A binder for this site on a Streptomyces VapC family toxin, from a type II toxin-antitoxin system, faced a surface of mixed chemistry. Nonpolar side chains, which are favorably removed from water, lay near charged groups and loop backbone, which are costly to bury without a polar partner.

Target sequence: MRVLLDHTCIRALAEGDDFLNGLYVEASYGHAEIVIPALSATVADRDKPGAGADILGRRFTTVADFTHAHALVAGSWRQADWRILHPAAALIVARQTGDDAALLSLDTDLYAGTGVSPLNPMSS

Starting 65-residue minibinder: MSKLLKLLKKRLKNYKKMIRLFEEMFDQRAENGPPTPEFIEAYEEYIERAEEAEEAIEELEEEER

The predicted pose of the binder on its target:
Amino acid sequence: MRVLLDHTCIRALAEGDDFLNGLYVEASYGHAEIVIPALSATVADRDKPGAGADILGRRFTTVADFTHAHALVAGSWRQADWRILHPAAALIVARQTGDDAALLSLDTDLYAGTGVSPLNPMSS
Amino acid sequence: MSKLLKLLKKRLKNYKKMIRLFEEMFDQRAENGPPTPEFIEAYEEYIERAEEAEEAIEELEEEER
Repeated sequence: MRVLLDHTCIRALAEGDDFLNGLYVEASYGHAEIVIPALSATVADRDKPGAGADILGRRFTTVADFTHAHALVAGSWRQADWRILHPAAALIVARQTGDDAALLSLDTDLYAGTGVSPLNPMSS
Repeated sequence: MSKLLKLLKKRLKNYKKMIRLFEEMFDQRAENGPPTPEFIEAYEEYIERAEEAEEAIEELEEEER
């Protein structure tokens, strides 16, 4: 299962969140693939110094570049928050190519107007 | 023994959250067609892992009684 983490999840993982650490352990066993949008690491590092650098240095993650395809998708959004442009576009582009992927976020309201509905792993 | 039981319960909680994520993605896909066979296989593996953890927890709790 491929799981994209936005800046809120990157920060929570760096802060020691139990579920996200458990997901990272699953990735270390090859049971999941954690994908980090590169610009989400940038946002996380600006919010919590070192959180982005931490996730980019981890062994069991895949870092995704911001591509021209992502830019084209994100450019269609007039009101979207700049912090979520990369993960939202990455999810849409992945789905256009037939990939089954999830996007996790602790602040799902940021994605209004993008057509993306992230999953909040902390909702009870 | 208490250490092992705590570990298994933590793993079960995380497996249940993963299963919930798979099920939410099924709901999101319903308008776009069925999931891939690989996605379904991964989902079924998490179900099996959760069932195995539940059985192991039950056995350990019975041994401690």

All structures and binding outcomes described here were computed, and none was measured. Each round was compared with the parent, the best design up to that point. Residues belong to the binder unless assigned to the target.

## Round 1: Q28H

Gln28, in helix 1, was replaced by histidine. Its contacts were unknown, because the starting design could not be placed reliably on the target. Predicted binding was reduced, and the parent was kept. The variant's placement was also uncertain, leaving no structural explanation.

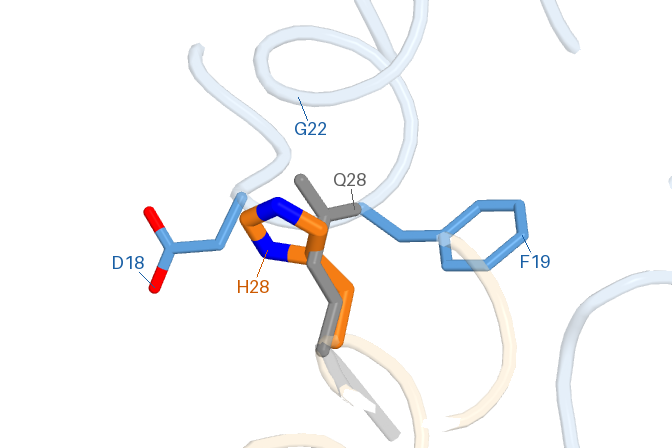
Q28H with target Asp18, Phe19 and Gly22, the old binder superposed on the new pose; in all close-ups the old side chain is gray, the new one orange and target residues blue. Only one of the repeated predictions is pictured each time, with dashes for its possible hydrogen bonds; the discussion ignores those that don't recur across predictions.

## Round 2: F39Y

This replacement added a hydroxyl to Phe39, a helix 2 residue with no assignable contacts. It was predicted to be roughly neutral and was not retained. Tyr39 was modelled against target Asp100, but that contact brought no evident advantage.

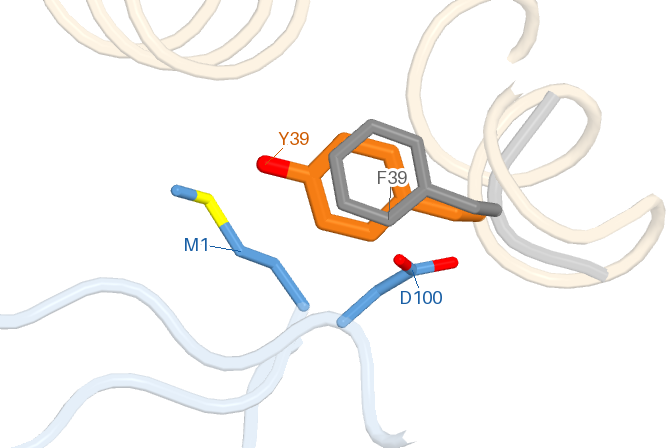
F39Y with target Met1 and Asp100.

## Round 3: N14V/E24W/Q28Y

Polar Asn14, Glu24 and Gln28 of helix 1, all without known partners, gave way to valine, tryptophan and tyrosine. The variant scored below the parent and was dropped. The added nonpolar surface produced no well-defined binding mode, and the loss could not be traced to any one replacement.

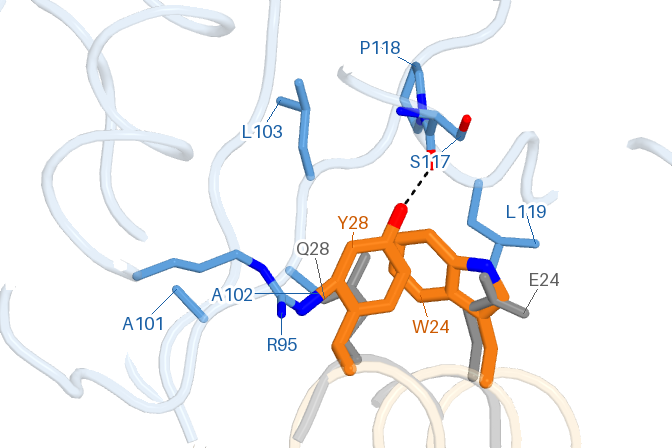
Q28Y and E24W with target Arg95, Ala101, Ala102, Leu103, Ser117, Pro118 and Leu119, the old binder superposed on the new pose.

## Round 4: R29L

Leucine replaced Arg29, late in helix 1, whose contacts were likewise undefined. Predicted binding improved, and the variant became the parent. The binder now had a credible placement, with Leu29 resting against target Asp100. Because target Arg95 lay nearby, removing a positive charge may have relieved repulsion while supplying a compact packing surface.

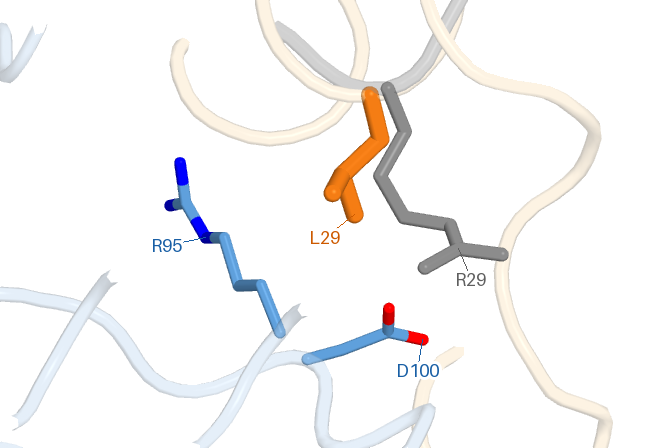
R29L with target Arg95 and Asp100.

## Round 5: M18R/L21M

In the middle of helix 1, Met18 lay against target Phe19 and Leu23, and Leu21 against target Phe19, Leu104 and Leu119. They became arginine and methionine, respectively. The result was a far poorer predicted binder and was discarded. It no longer adopted a reliable pose. Forcing a charge onto the nonpolar patch was a plausible cause, although the effect of Met21 was not separated.

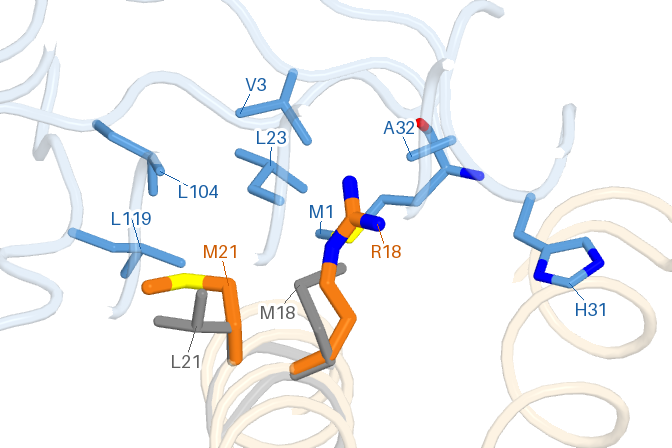
M18R/L21M superposed on the parent's pose, with target Met1, Val3, Leu23, His31, Ala32, Leu104 and Leu119.

## Round 6: L29V

Leu29, in contact with target Asp100, was shortened to valine. The variant was predicted to bind more weakly, so leucine stayed. Val29 still met target Asp100, and Met18 gained contact with target Glu26, so the contacts did not explain the decline. Valine's shorter reach or lower helix propensity may have mattered.

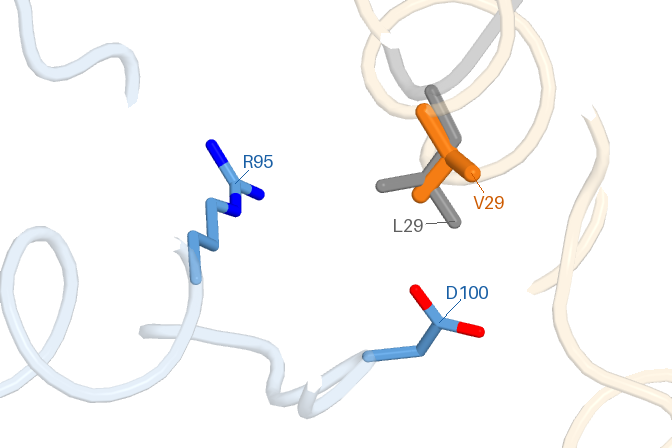
L29V with target Arg95 and Asp100.

## Round 7: R20V/P35I

Valine replaced Arg20 of helix 1, which hydrogen-bonded to the backbone of target Ser123, and isoleucine replaced loop residue Pro35, which grazed target Asp100. The pair was predicted to be deleterious and was not kept. Val20 only brushed target Ser124, Ile35 had no persistent partner, and Leu21 lost target Phe19. These losses apparently outweighed new contacts of Met25 with target Met1 and of Tyr46 with target Glu26, the latter including a hydrogen bond.

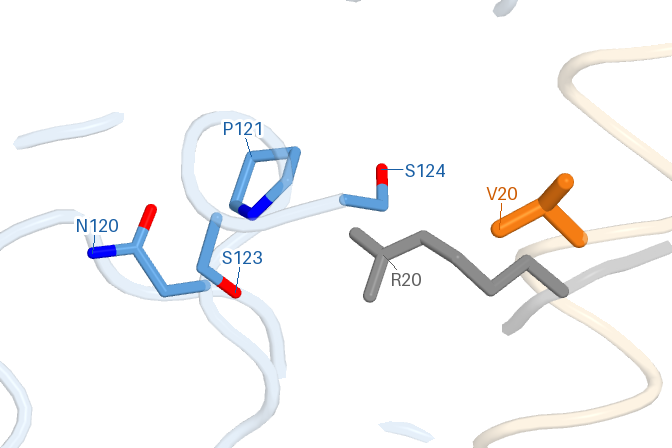
R20V with target Asn120, Pro121, Ser123 and Ser124.

## Round 8: L21I/E24Q

Leu21, on target Phe19, Leu104 and Leu119, became isoleucine, while Glu24, on target Leu119, became glutamine. This variant scored above the parent and succeeded it. Ile21 kept target Phe19, Gln24 kept target Leu119, and Phe39 gained target Met1. A neutral amide may be easier to bury beside leucine than a carboxylate, or isoleucine may have fitted better, but neither replacement was tested alone.

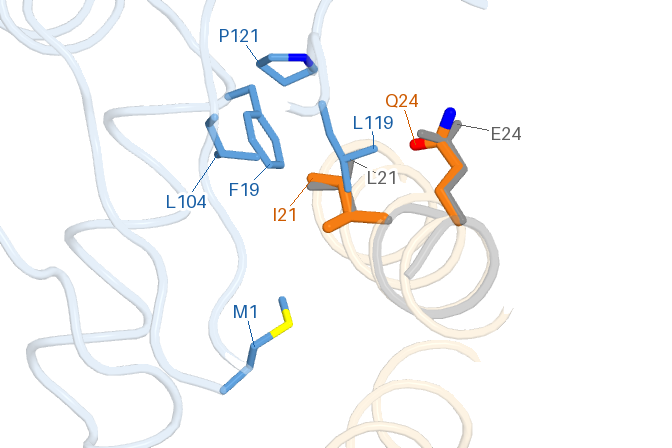
L21I/E24Q with target Met1, Phe19, Leu104, Leu119 and Pro121.

## Round 9: K17I

Lys17 of helix 1, which lay against target Phe19, was replaced by isoleucine. Predicted binding was greatly reduced, and the parent stood. Ile17 still touched target Phe19, and Met25 gained target Ala101, so the contacts gave no reason for so large a loss.

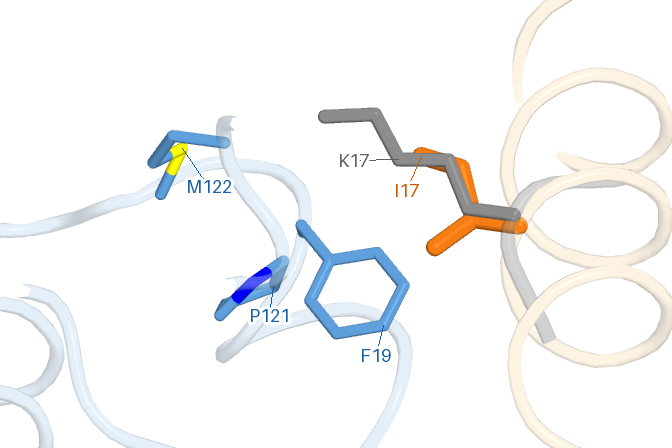
K17I with target Phe19, Pro121 and Met122.

## Round 10: M18I

Isoleucine was substituted for Met18, a neighbor of target Phe19 and Leu23. The variant was predicted to bind more tightly and became the parent. Ile18 retained target Phe19, and Ile21 took over contact with target Met1 from Phe39. Tyr46 exchanged a hydrogen bond to the backbone of target His31 for one to target Glu26. Unlike the arginine tried earlier, isoleucine kept this position nonpolar, and its lower flexibility than methionine may have helped it settle on the patch.

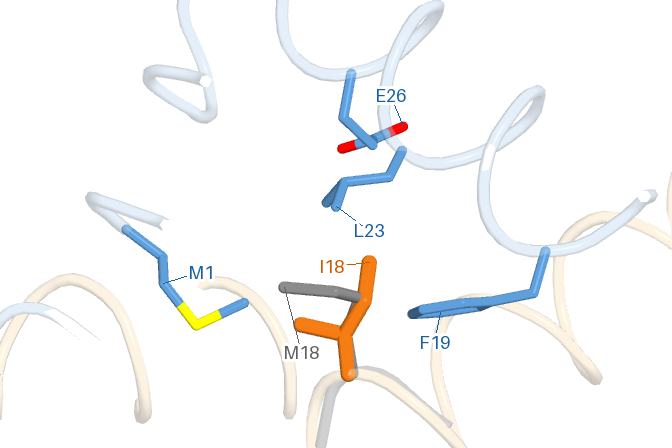
M18I with target Met1, Phe19, Leu23 and Glu26.

## Round 11: L7Y/P35A/E38K

Leu7 in helix 1 and Glu38 in helix 2, neither consistently touching the target, became tyrosine and lysine. Pro35, at the fringe of target Asp100, became alanine. The combination was a poorer predicted binder and was set aside. Tyr7 and Ala35 made only glancing contact with target Tyr29 and Asp100, respectively, and Lys38 found no stable partner, although Arg11 gained a salt bridge to target Glu26. Loosening the loop by removing proline was one possible cost.

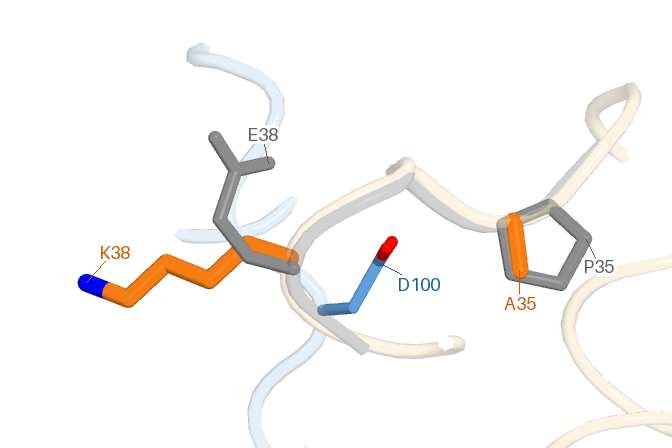
P35A and E38K with target Asp100.

## Round 12: K17I/P35A

Isoleucine at Lys17, beside target Phe19, was combined with alanine at Pro35, which lightly touched target Asp100. The variant scored far below the parent and was rejected. No dependable pose remained to interpret. Both replacements had appeared in earlier unfavorable variants, and either could have contributed.

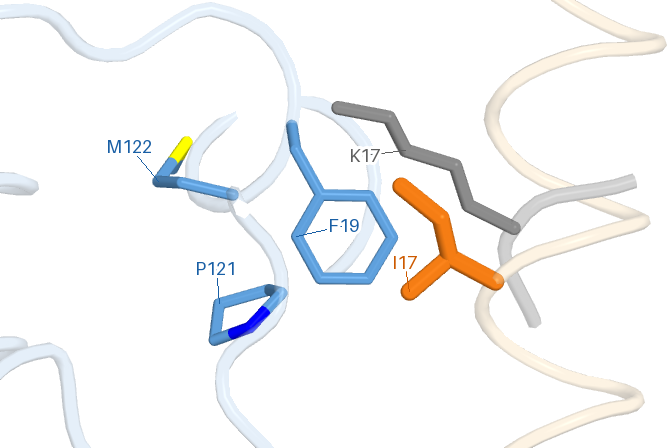
K17I with target Phe19, Pro121 and Met122.

## Round 13: I21N/Q24Y/R49K

Ile21 contacted target Met1, Phe19 and Leu104, Gln24 met target Leu119, and Arg49 of helix 2 leaned on target His31. They became asparagine, tyrosine and lysine. The set was predicted to be strongly deleterious and was not carried forward. The binding mode became uncertain. A polar amide at position 21 probably suited its nonpolar surroundings poorly, though the other replacements could not be excluded.

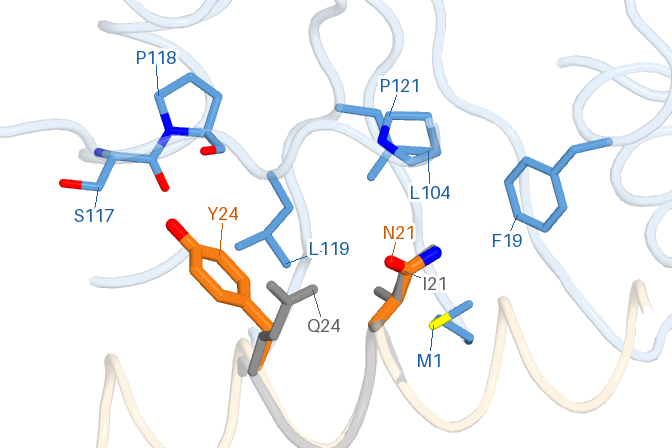
I21N and Q24Y superposed on the parent's pose, with target Met1, Phe19, Leu104, Ser117, Pro118, Leu119 and Pro121.

## Round 14: I21V/R49E

Ile21, amid target Met1, Phe19 and Leu104, was trimmed to valine, and Arg49, on target His31, was reversed in charge. Predicted binding was sharply reduced, leaving the parent in place. The variant could not be positioned with confidence. Valine may have underfilled the patch, or glutamate may have been repelled by target Glu26; the two possibilities were not separated.

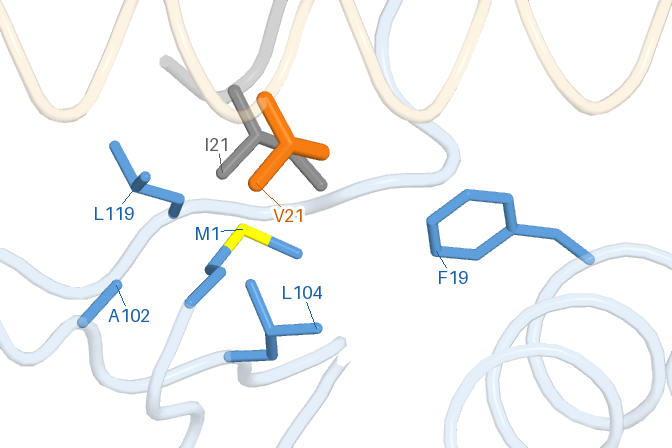
I21V with target Met1, Phe19, Ala102, Leu104 and Leu119.

## Round 15: F22L/F39S/Y46F

Phe22 of helix 1, on target Met1, became leucine. In helix 2, Phe39, on target Asp100, became serine, and Tyr46, which touched and hydrogen-bonded to target Glu26, became phenylalanine. This was a better predicted binder and became the parent.

Leu22 kept target Met1, Ser39 hydrogen-bonded to target Asp100, and Phe46 lay against target Glu26 and His31. Lys17 gained a hydrogen bond to the backbone of target Pro121, Ile18 reached target Leu23, and Met25 shifted from target Leu119 to Asp100. A short hydroxyl side chain plausibly suited the carboxylate better than phenylalanine or tyrosine, but the gain belonged to the set as a whole.

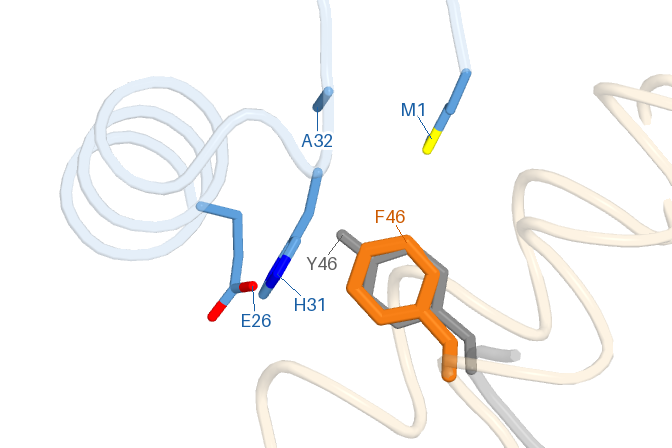
Y46F with target Met1, Glu26, His31 and Ala32.

## Round 16: K17I/A42S

Lys17, touching target Phe19 and bonded to the backbone of target Pro121, was replaced by isoleucine. Ala42 of helix 2, in marginal contact with target Met1, became serine. Predicted binding improved, and both replacements were kept.

Ile17 lay against target Phe19 and Pro121, and Ser42 hydrogen-bonded to the backbone of target Met1. Ile21 also reached target Pro121, and Lys10 met target Asp18. Since K17I alone had been strongly unfavorable in an earlier parent, either the intervening changes had made the site more accommodating or Ser42 compensated for it.

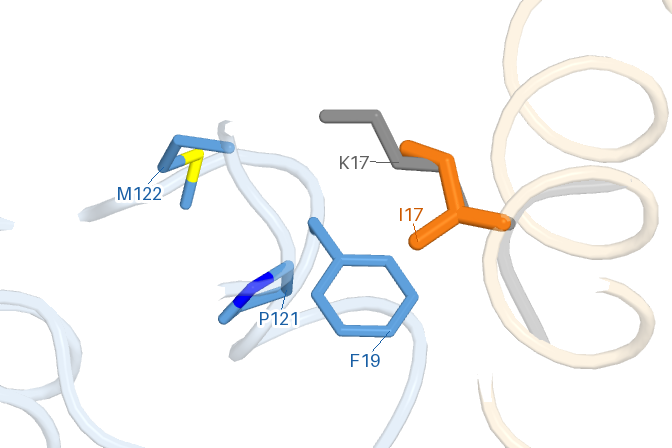
K17I with target Phe19, Pro121 and Met122.

## The resulting design

The best design came from round 16 and carried K17I/M18I/L21I/F22L/E24Q/R29L/F39S/A42S/Y46F. It was a far better predicted binder than the start, with a confidently modelled interface.

Final sequence: MSKLLKLLKKRLKNYKIIIRILEQMFDQLAENGPPTPESIESYEEFIERAEEAEEAIEELEEEER

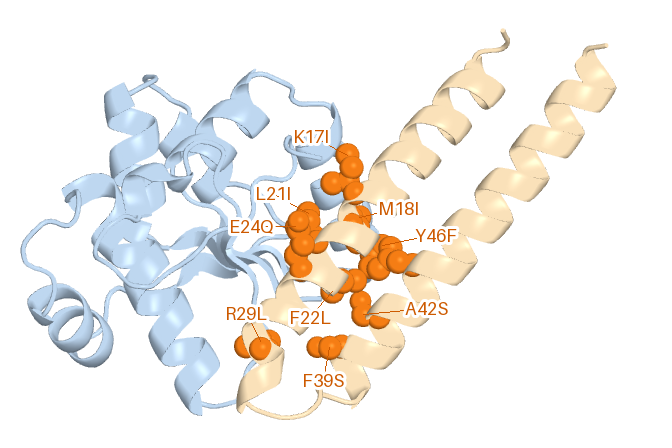
The whole final complex, with the target pale blue, the binder pale orange and side chains that differ from the start as orange spheres.

The predictions favored an aliphatic face on helix 1, with Ile17, Ile18, Ile21 and Leu22 together covering target Met1, Phe19, Leu23, Leu104 and Pro121. Uncharged residues continued that face: Gln24 on target Leu119, Met25 on target Asp100 to Ala102, and Leu29 on target Arg95 and Asp100. Of the retained replacements, only R29L and M18I showed a predicted benefit in isolation.

Around this core, the favored design paired polar groups. Lys10 formed a salt bridge with target Asp18, and Tyr15 hydrogen-bonded to target Glu26. Further hydrogen bonds joined Gln28 to target Arg95 and the target Ser117 backbone, Thr36 and Ser39 to target Asp100, and Ser42 to the target Met1 backbone. Arg49 bonded to target His31, which the ring of Phe46 also contacted.

The predictions disfavored variants with a charge at position 18, a polar or smaller residue at 21, valine at 29, or replacement of Arg20, Gln28, Pro35 or Arg49, although most of these changes came in combinations. Added hydrophobicity was not favored in itself, since isoleucine at position 17 was accepted only in a remodelled interface and together with Ser42.